User: The target is an acyl-CoA thioesterase from Halieaceae: MNKFAVTITPRFYETDALGHINNAVIAAWFEVARVRFLESLGESEPSSAKDWILASFQIDFVAETFYGQDVVAKITGAEVGNSSLTVLCEMLQGDSVTVKGRAVLVHMDTSEKKPARIPDWLREKVAAYSS

The starting antibody Fv, with heavy (HC) and light (LC) chains each numbered sequentially, is: VH: QVQLVQSGAEVKKPGASVKVSCKASGYTFTSYSLNWMRQAPGQGLEWMGWIVIARGLATYADKFQGRVTFTLDTSISTAYMELSRLRSDDTAVYYCARLAPEGILGRIFIDIWGQGTLVTVSS VL: DVVMTQSPLSLPVTLGQPASISCRSSQSLVDIFGDNYLHWYLQKPGQSPQLLIYLASDRYSGVPDRFSGSGSGTDFTLKISRVEAEDVGVYYCMQILDLPLTFGQGTKLEIK

In silico complex, binder last:
């Protein structure tokens, strides 16, 4: 199976004065990638806050990301815990990895307003994605 | 003080080329980018392109692609714009302008402009 | 290309009176963080443009507080609360969201 990926065309306002992509923009691109990943697995409204909370987020800038060239944000892995989903992402320009990211999302029970076990359907989808 | 000082006015014939210089002072030249604009007499402003100084990487507006070249001499903190195959509608004041980040957040704006260089193209 | 449209193109104003200049873009200038990539410049007679307002509403260093910017998305306004003689010149809006960078046609402010 091909890994889930999003192609991003940088816009001019997203650059800094040196032609590099602004670090805050890279963080926003990770959010888009992980939201679209969850949609691809069958999650209907992952960008709403009703069922998910971002618990932690880490970005490593391993090379510069430049304006003027497309960026591919690839979901390189996903792991489920009891109530958490960890999503790993890499960003590439051409063959070069420029960014590595990790996000931990916590699944919420909207009726009880506390962490809830990851549903079995999503556990199956993540397992199938990782195989 | 931060400033951009451009070369003096030029008079050219159609078909010739012109090269305008833009010398930076009061800041680290290679830490910024430059834009080039022009303004025909009595008219508005037109963007010609942009150069990332640290990389020597230029991007040109489509209208000028093939006629304009941006170059640098970083040893004297100077940028150049050369426009070839001049025609009468290239008569304008040409400006260089610095692209700067807003603080650590890196949002960009053009803050400092050169004084302008009048290029007159007449037969 | 993003088209920037200013109105009015000519603005005669009595000293001490307010002035207002409109700028409209052909597409939204707001980014995903809510910032509007619209800037205002003043070109005084015989001078190069100088920055007044960046990101639609933020006043550049040294600009008097009688200048203010507002608006979001596609509609933007520059206001001068009390026009002074030194405010004479041509005002331009410019978008820096996407290349090519584009300017409004200019608004010539004159004292009548």
């Amino acid at each position: 199976m091909n890994k889930f990926a999003v192609t991003i065309t940088p816009r001019f306002y997203e650059t800094d004065a040196l032609g590099h992509i602004n670090n805050a923009v890279i963080a926003a691109w990770f959010e888009v990638a992980r939201v679209r990943f969850l949609e691809s697995l069958g999650e209907s409204e992952p960008s709403s806050a009703k069922d998910w909370i971002l618990a932690s987020f880490q970005i490593d800038f391993v090379a510069e990301t430049f304006y003027g060239q497309d960026v591919v944000a690839k979901i390189t892995g996903a792991e489920v815990g009891n109530s958490s989903l960890t999503v790993l992402c890499e960003m590439l320009q051409g063959d070069s990895v420029t960014v590595k990211g990790r996000a931990v999302l916590v699944h919420m029970d909207t009726s009880e307003k506390k962490p809830a076990r990851i549903p079995d359907w999503l556990r199956e989808k993540v397992a199938a994605y990782s195989s | 003080q931060v400033q951009l000082v451009q070369s003096g006015a030029e008079v050219k014939k159609p078909g010739a080329s012109v090269k305008v210089s833009c010398k930076a002072s009061g800041y680290t030249f290679t830490s910024y980018s430059l834009n080039w604009m022009r303004q025909a007499p009595g008219q508005g402003l037109e963007w010609m392109g942009w150069i990332v100084i640290a990389r020597g990487l230029a991007t040109y507006a489509d209208k000028f692609q093939g006629r304009v070249t941006f170059t640098l001499d970083t040893s004297i903190s100077t940028a150049y714009m050369e426009l070839s195959r001049l025609r009468s509608d290239d008569t304008a004041v040409y400006y260089c302008a610095r692209l700067a980040p807003e603080g650590i957040l890196g949002r960009i704006f053009i803050d400092i402009w050169g004084q302008g260089t009048l290029v007159t193209v007449s037969s | 290309d993003v088209v920037m449209t200013q109105s009015p193109l000519s603005l005669p104003v009595t000293l001490g009176q307010p002035a207002s200049i409109s700028c409209r873009s052909s597409q939204s200038l707001v980014d995903i963080f809510g910032d509007n990539y619209l800037h205002w410049y003043l070109q005084k007679p015989g001078q190069s443009p100088q920055l007044l307002i960046y990101l639609a509403s933020d006043r550049y260093s040294g600009v008097p507080d009688r200048f203010s910017g507002s608006g979001s998305g596609t509609d933007f306004t520059l206001k001068i609360s009390r026009v002074e003689a030194e405010d004479v010149g041509v005002y331009y809006c410019m978008q820096i969201l996407d290349l090519p960078l584009t300017f409004g046609q200019g608004t010539k402010l004159e004292i009548k």

All structures and binding effects here are inferred by computation, not measured. What does HC Arg55Met + HC Arg107Ser do?

Expert: Computed binding goes down, so the starting design remains the template. There, HC Arg55 lies against target Phe66, while HC Arg107 has no stable contact. The variant cannot be placed reliably on the target, leaving each substitution's role unclear.

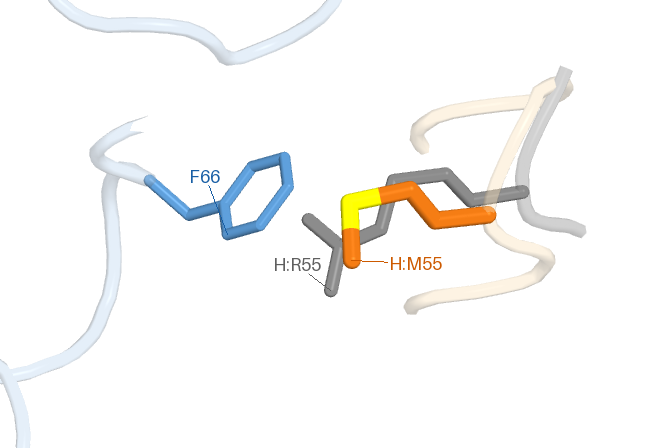
HC Arg55Met beside target Phe66, with the old side chain gray, the new one orange and the target blue. Here and below, any dashes link polar atoms that lie close in one sampled model; a bond that most other predictions lack is treated as absent in the text.

User: What about LC Asp98Glu?

Expert: It is predicted to be deleterious. LC Asp98, in CDR-L3, forms a salt bridge with target Arg11. Glutamate keeps the charge but adds a methylene, which may spoil the spacing, though there is no dependable model of the variant to confirm this.

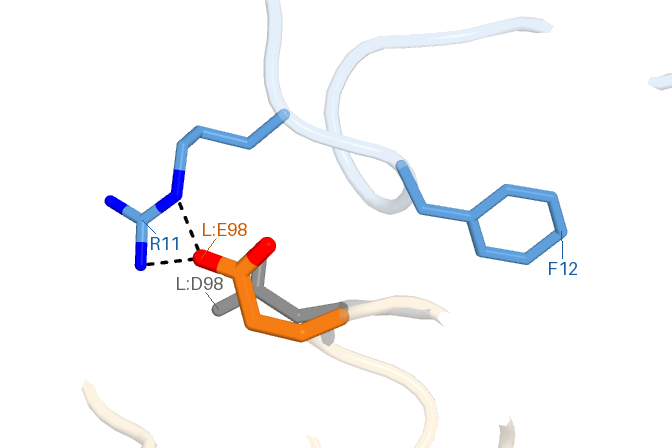
LC Asp98Glu with target Arg11 and Phe12.

User: And LC Leu101Val?

Expert: Computed binding goes down. LC Leu101, also in CDR-L3, rests against target Phe12. The shorter valine might not reach that ring, but its placement is too uncertain to tell.

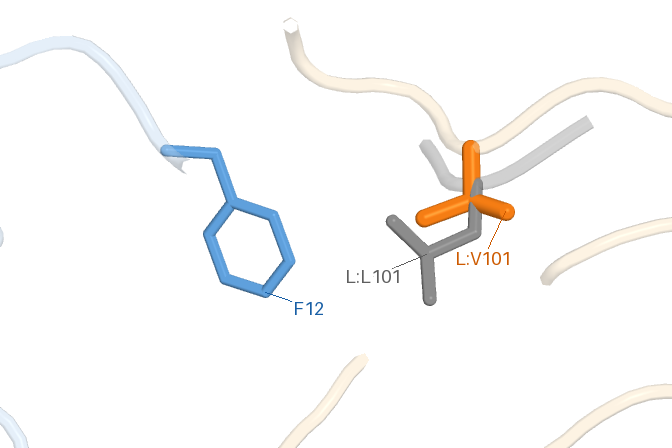
LC Leu101Val beside target Phe12.

User: How does LC Tyr37Ala fare?

Expert: This substitution is predicted to be beneficial, and the design becomes the template. Both residues at this CDR-L1 position contact target Tyr13. With alanine, HC Arg107 and HC Ile108 also reach that tyrosine, and HC Leu99 meets target Phe12. Meanwhile, HC Trp50 loses its packing with target Tyr67, as does LC Leu97 with target Tyr13. Removing a bulky ring plausibly lets CDR-H3 settle around the target's adjacent aromatics.

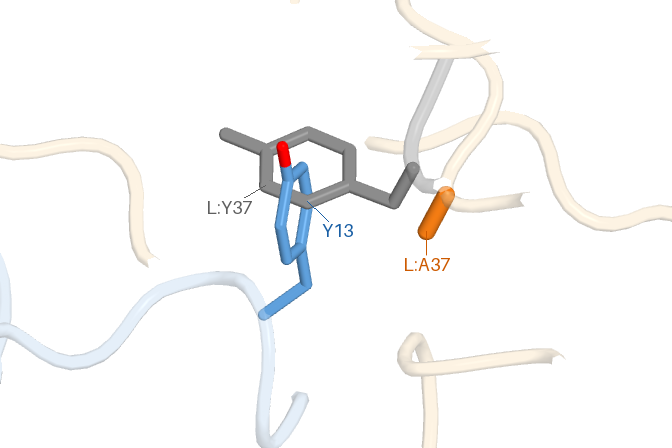
LC Tyr37Ala beside target Tyr13.

User: What happens with HC Arg107Pro + LC Leu101Phe?

Expert: Computed binding goes down sharply. In the template, HC Arg107 contacts target Tyr13 and LC Leu101 contacts target Phe12, but the variant yields no trustworthy complex. Proline could distort CDR-H3, or phenylalanine could crowd the target's ring. The pair does not separate these possibilities.

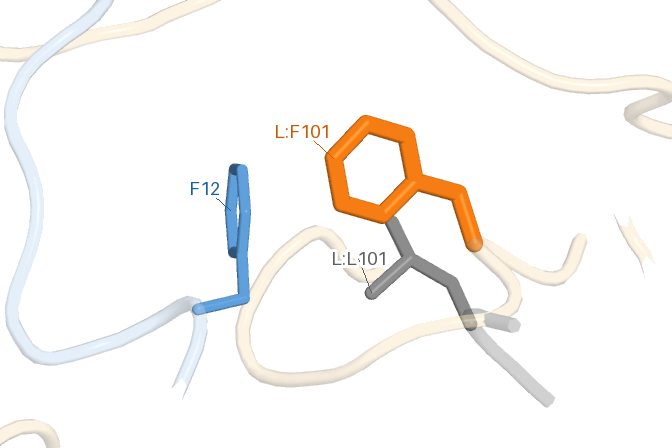
LC Leu101Phe beside target Phe12.

User: What does HC Thr30Val do?

Expert: It is predicted to be neutral, so the template stays. HC Thr30, in CDR-H1, only grazes target Leu18, and the similarly shaped valine makes no lasting contact. The hydroxyl seems to contribute little at this edge.

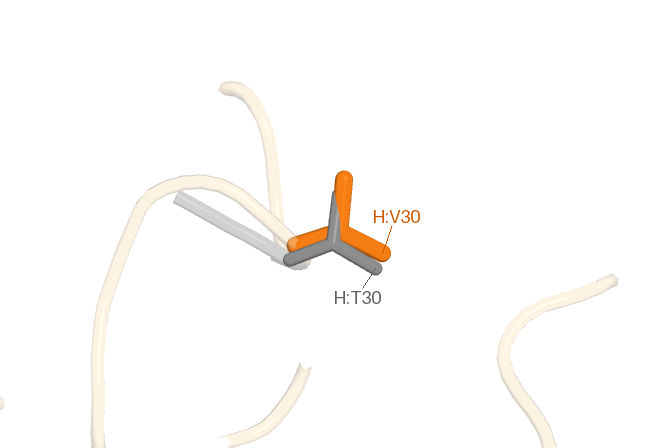
Close-up of HC Thr30Val, with no target residue near enough to draw.

User: And HC Arg55Phe + HC Pro101Met?

Expert: Computed binding stays about level, and neither is kept. HC position 55 trades target Phe66 for His20. HC Met101 lies against target Asp16, whereas proline only brushed Ala17. Elsewhere, HC Trp50 reaches target Gly19, and the backbones of LC Ile32 and LC Leu99 hydrogen-bond to target Glu14 and Tyr67, respectively. The contacts do not explain why these additions bring no net gain.

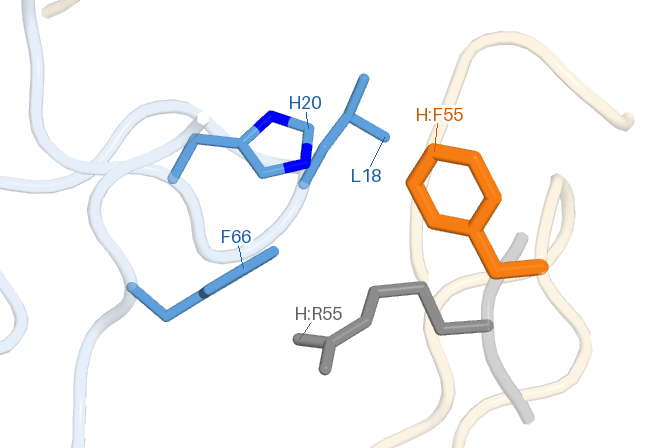
HC Arg55Phe with target Leu18, His20 and Phe66.

User: How about HC Ser33Met + LC Leu97Ile?

Expert: The pair is predicted to be strongly deleterious. HC Ser33 hydrogen-bonds to the backbone of target Ala17. LC Leu97 leans on target Arg11 and makes backbone-to-backbone hydrogen bonds with Phe12 and Tyr13. Methionine lacks serine's hydroxyl, and isoleucine's branch near the main chain could disturb the backbone pairing. Without a reliable structure for the variant, both explanations are tentative.

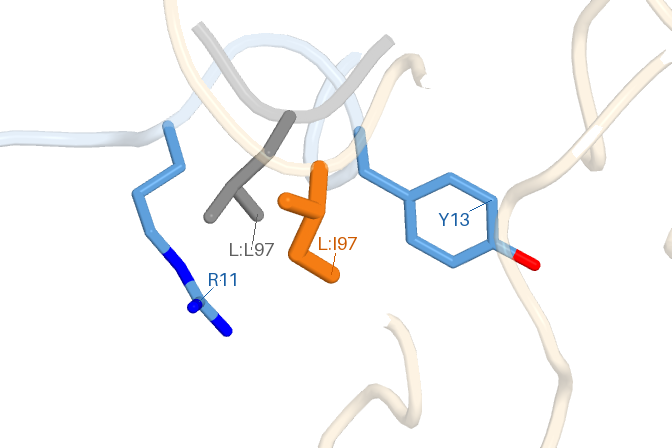
LC Leu97Ile with target Arg11 and Tyr13.

User: What is the effect of HC Trp50Phe?

Expert: Computed binding goes down. Phenylalanine keeps this CDR-H2 position in contact with target Phe12, but the backbone hydrogen bond between LC Ile96 and target Tyr13 disappears. The larger indole may hold that target segment where the light chain can pair with it.

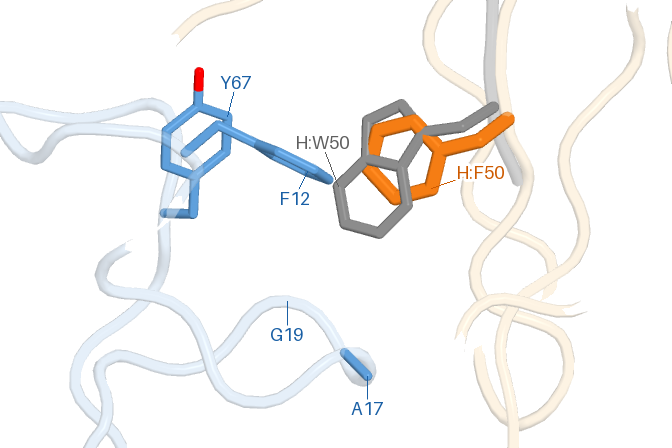
HC Trp50Phe with target Phe12, Ala17, Gly19 and Tyr67.

User: And HC Ser31Leu?

Expert: The prediction is neutral, and serine stays. Both side chains merely skim target Leu18, so the added hydrophobic surface probably remains mostly exposed.

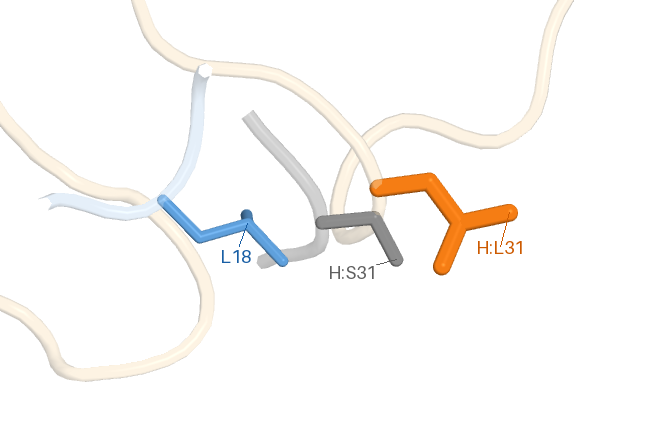
HC Ser31Leu beside target Leu18.

User: What about HC Trp50Val + LC Ile32Leu?

Expert: Together they are predicted to be deleterious. HC Val50 loses tryptophan's contact with target Phe12, and LC Leu32 keeps target Val25 and Ala28 but loses Trp29. LC Asp98 gains packing with target Arg11, while HC Ile108 leaves target Ala17 and the bond from LC Ile96 to target Tyr13 breaks again. That shared loss suggests shrinking HC Trp50 contributes, though leucine's effect is not isolated.

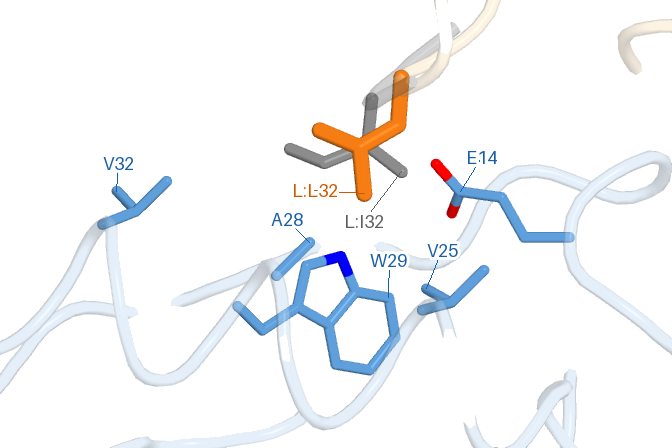
LC Ile32Leu with target Glu14, Val25, Ala28, Trp29 and Val32.

User: How does HC Leu105Asn + LC Phe33Tyr do?

Expert: Computed binding goes down. The backbone hydrogen bond from HC Leu105 to target Asn22 gives way to a faint contact. LC Tyr33 still covers target Ala24 and Val25 and adds a hydrogen bond to the latter's backbone, but LC Ile32 loses target Trp29. The new bond may not repay those losses and the cost of taking polar groups out of water.

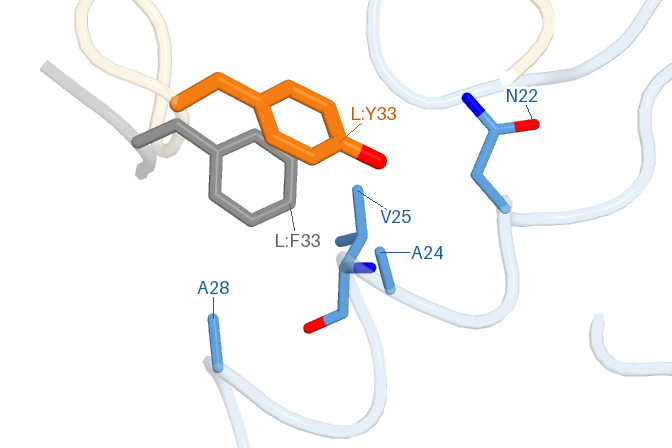
LC Phe33Tyr with target Asn22, Ala24, Val25 and Ala28.

User: And HC Tyr32Phe?

Expert: Computed binding is essentially unchanged, so the template stays. Either CDR-H1 ring only brushes target Ala17 and Leu18, suggesting the hydroxyl is dispensable. LC Ile32 loses target Trp29 here too, without evident cost.

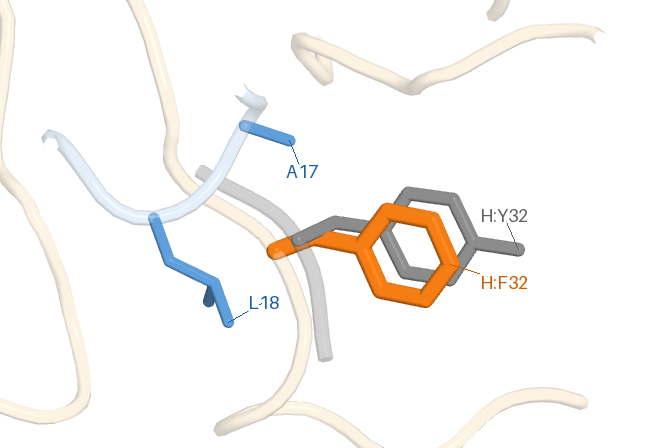
HC Tyr32Phe with target Ala17 and Leu18.

User: What does LC Asp31Trp + LC Ala37Val do?

Expert: Computed binding goes up, and both enter the template. LC Asp31 hardly reaches target Tyr13, whereas tryptophan spreads across Tyr13, Glu14 and Val25. LC Val37 retains alanine's contact with target Tyr13. HC Trp50 regains target Tyr67, although HC Arg107 loosens from target Tyr13 and LC Ile32 from target Val25 and Trp29. The indole plausibly buries more surface while removing a negative charge near target Glu14, but valine may share the credit.

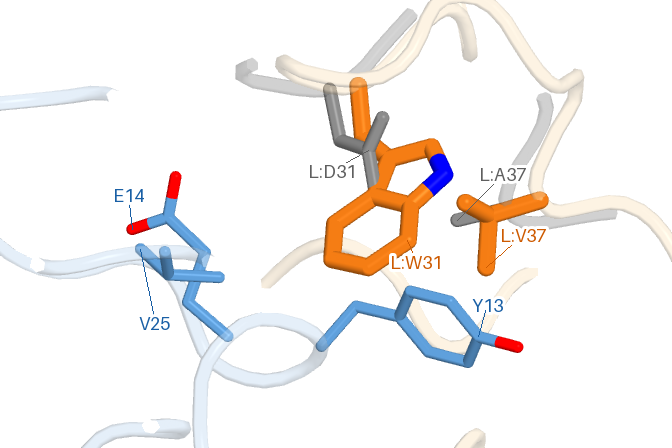
LC Asp31Trp + LC Ala37Val with target Tyr13, Glu14 and Val25.

User: How about HC Arg107Leu + LC Phe33Leu?

Expert: This pair is predicted to be beneficial and is carried forward. HC Leu107 grazes target Tyr13, as arginine did, and also Asn22. LC Phe33 lay against target Ala24, Val25 and Ala28, while leucine only skims the two alanines, and LC Ile32 recovers target Val25. These contacts do not clearly explain the gain. Less crowding in CDR-L1 or removal of a charge near the interface might help.

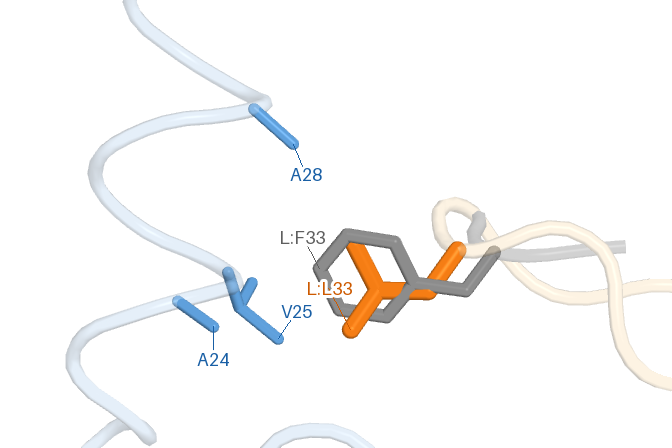
LC Phe33Leu with target Ala24, Val25 and Ala28.

User: What happens with HC Leu107Tyr + LC Ile32Tyr?

Expert: Computed binding goes down by a large margin. HC Tyr107 presses against target Asn22, which leucine only brushed. LC Tyr32 keeps target Ala28 but exchanges Val25 for Val32, farther along the helix. The rings may fit poorly, though the contacts alone do not account for so large a drop.

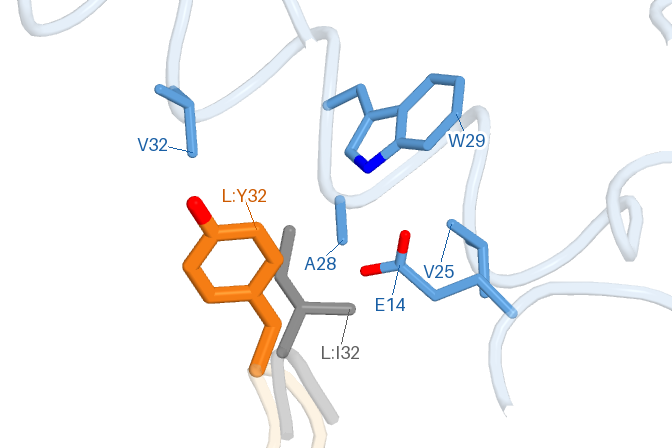
LC Ile32Tyr with target Glu14, Val25, Ala28, Trp29 and Val32.

User: And HC Pro101Val + LC Leu99Thr?

Expert: The combination is predicted to be neutral and is not kept. HC Val101 meets target Ala17 more fully than proline, while HC Ile108 loses that contact. LC Thr99 holds target Phe12 but gives up Tyr67, and LC Leu33 settles against target Ala24. Gains and losses may cancel.

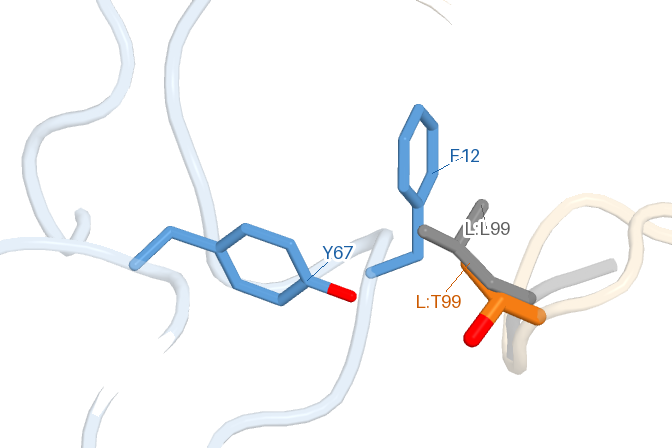
LC Leu99Thr with target Phe12 and Tyr67.

User: Which design comes out best overall?

Expert: The current template, carrying HC Arg107Leu + LC Asp31Trp + LC Phe33Leu + LC Tyr37Val: VH: QVQLVQSGAEVKKPGASVKVSCKASGYTFTSYSLNWMRQAPGQGLEWMGWIVIARGLATYADKFQGRVTFTLDTSISTAYMELSRLRSDDTAVYYCARLAPEGILGLIFIDIWGQGTLVTVSS VL: DVVMTQSPLSLPVTLGQPASISCRSSQSLVWILGDNVLHWYLQKPGQSPQLLIYLASDRYSGVPDRFSGSGSGTDFTLKISRVEAEDVGVYYCMQILDLPLTFGQGTKLEIK

Its computed binding is far above the starting design's, and its interface is modelled with moderate confidence.

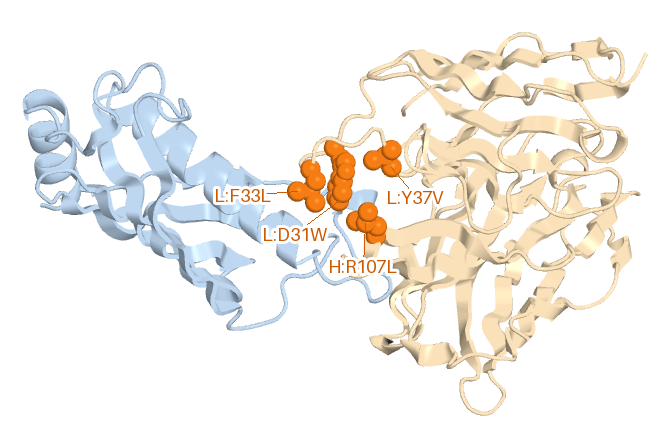
The whole final complex, with the target pale blue, the binder pale orange and side chains that differ from the start as orange spheres.

User: What does this target want from a binder?

Expert: The predictions favor a hydrophobic enclosure around target Phe12 and Tyr13. HC Trp50, HC Leu99, HC Ile108, LC Leu99 and LC Leu101 surround the phenylalanine, with tryptophan preferred at HC 50 and leucine at LC 101. Around the tyrosine, they favor a small nonpolar residue at LC 37, best as valine paired with tryptophan at LC 31. Aliphatic residues at LC 32 and LC 33, facing the target helix at Ala24 to Ala28, and leucine at HC 107 also fare well, though that evidence comes from paired substitutions.

The favored design also keeps its polar anchors: HC Ser33 to target Ala17, the HC Leu105 backbone to target Asn22, LC Asp98 to target Arg11, and the LC Ile96 and LC Leu97 backbones to target Tyr13. The substitutions tried at HC 30 to 32 make little difference. The predictions argue against shrinking HC Trp50 or LC Leu101, lengthening LC Asp98, or keeping tyrosine at LC 37. They weigh most heavily against HC Pro107 with LC Phe101, HC Met33 with LC Ile97, and tyrosines at both HC 107 and LC 32.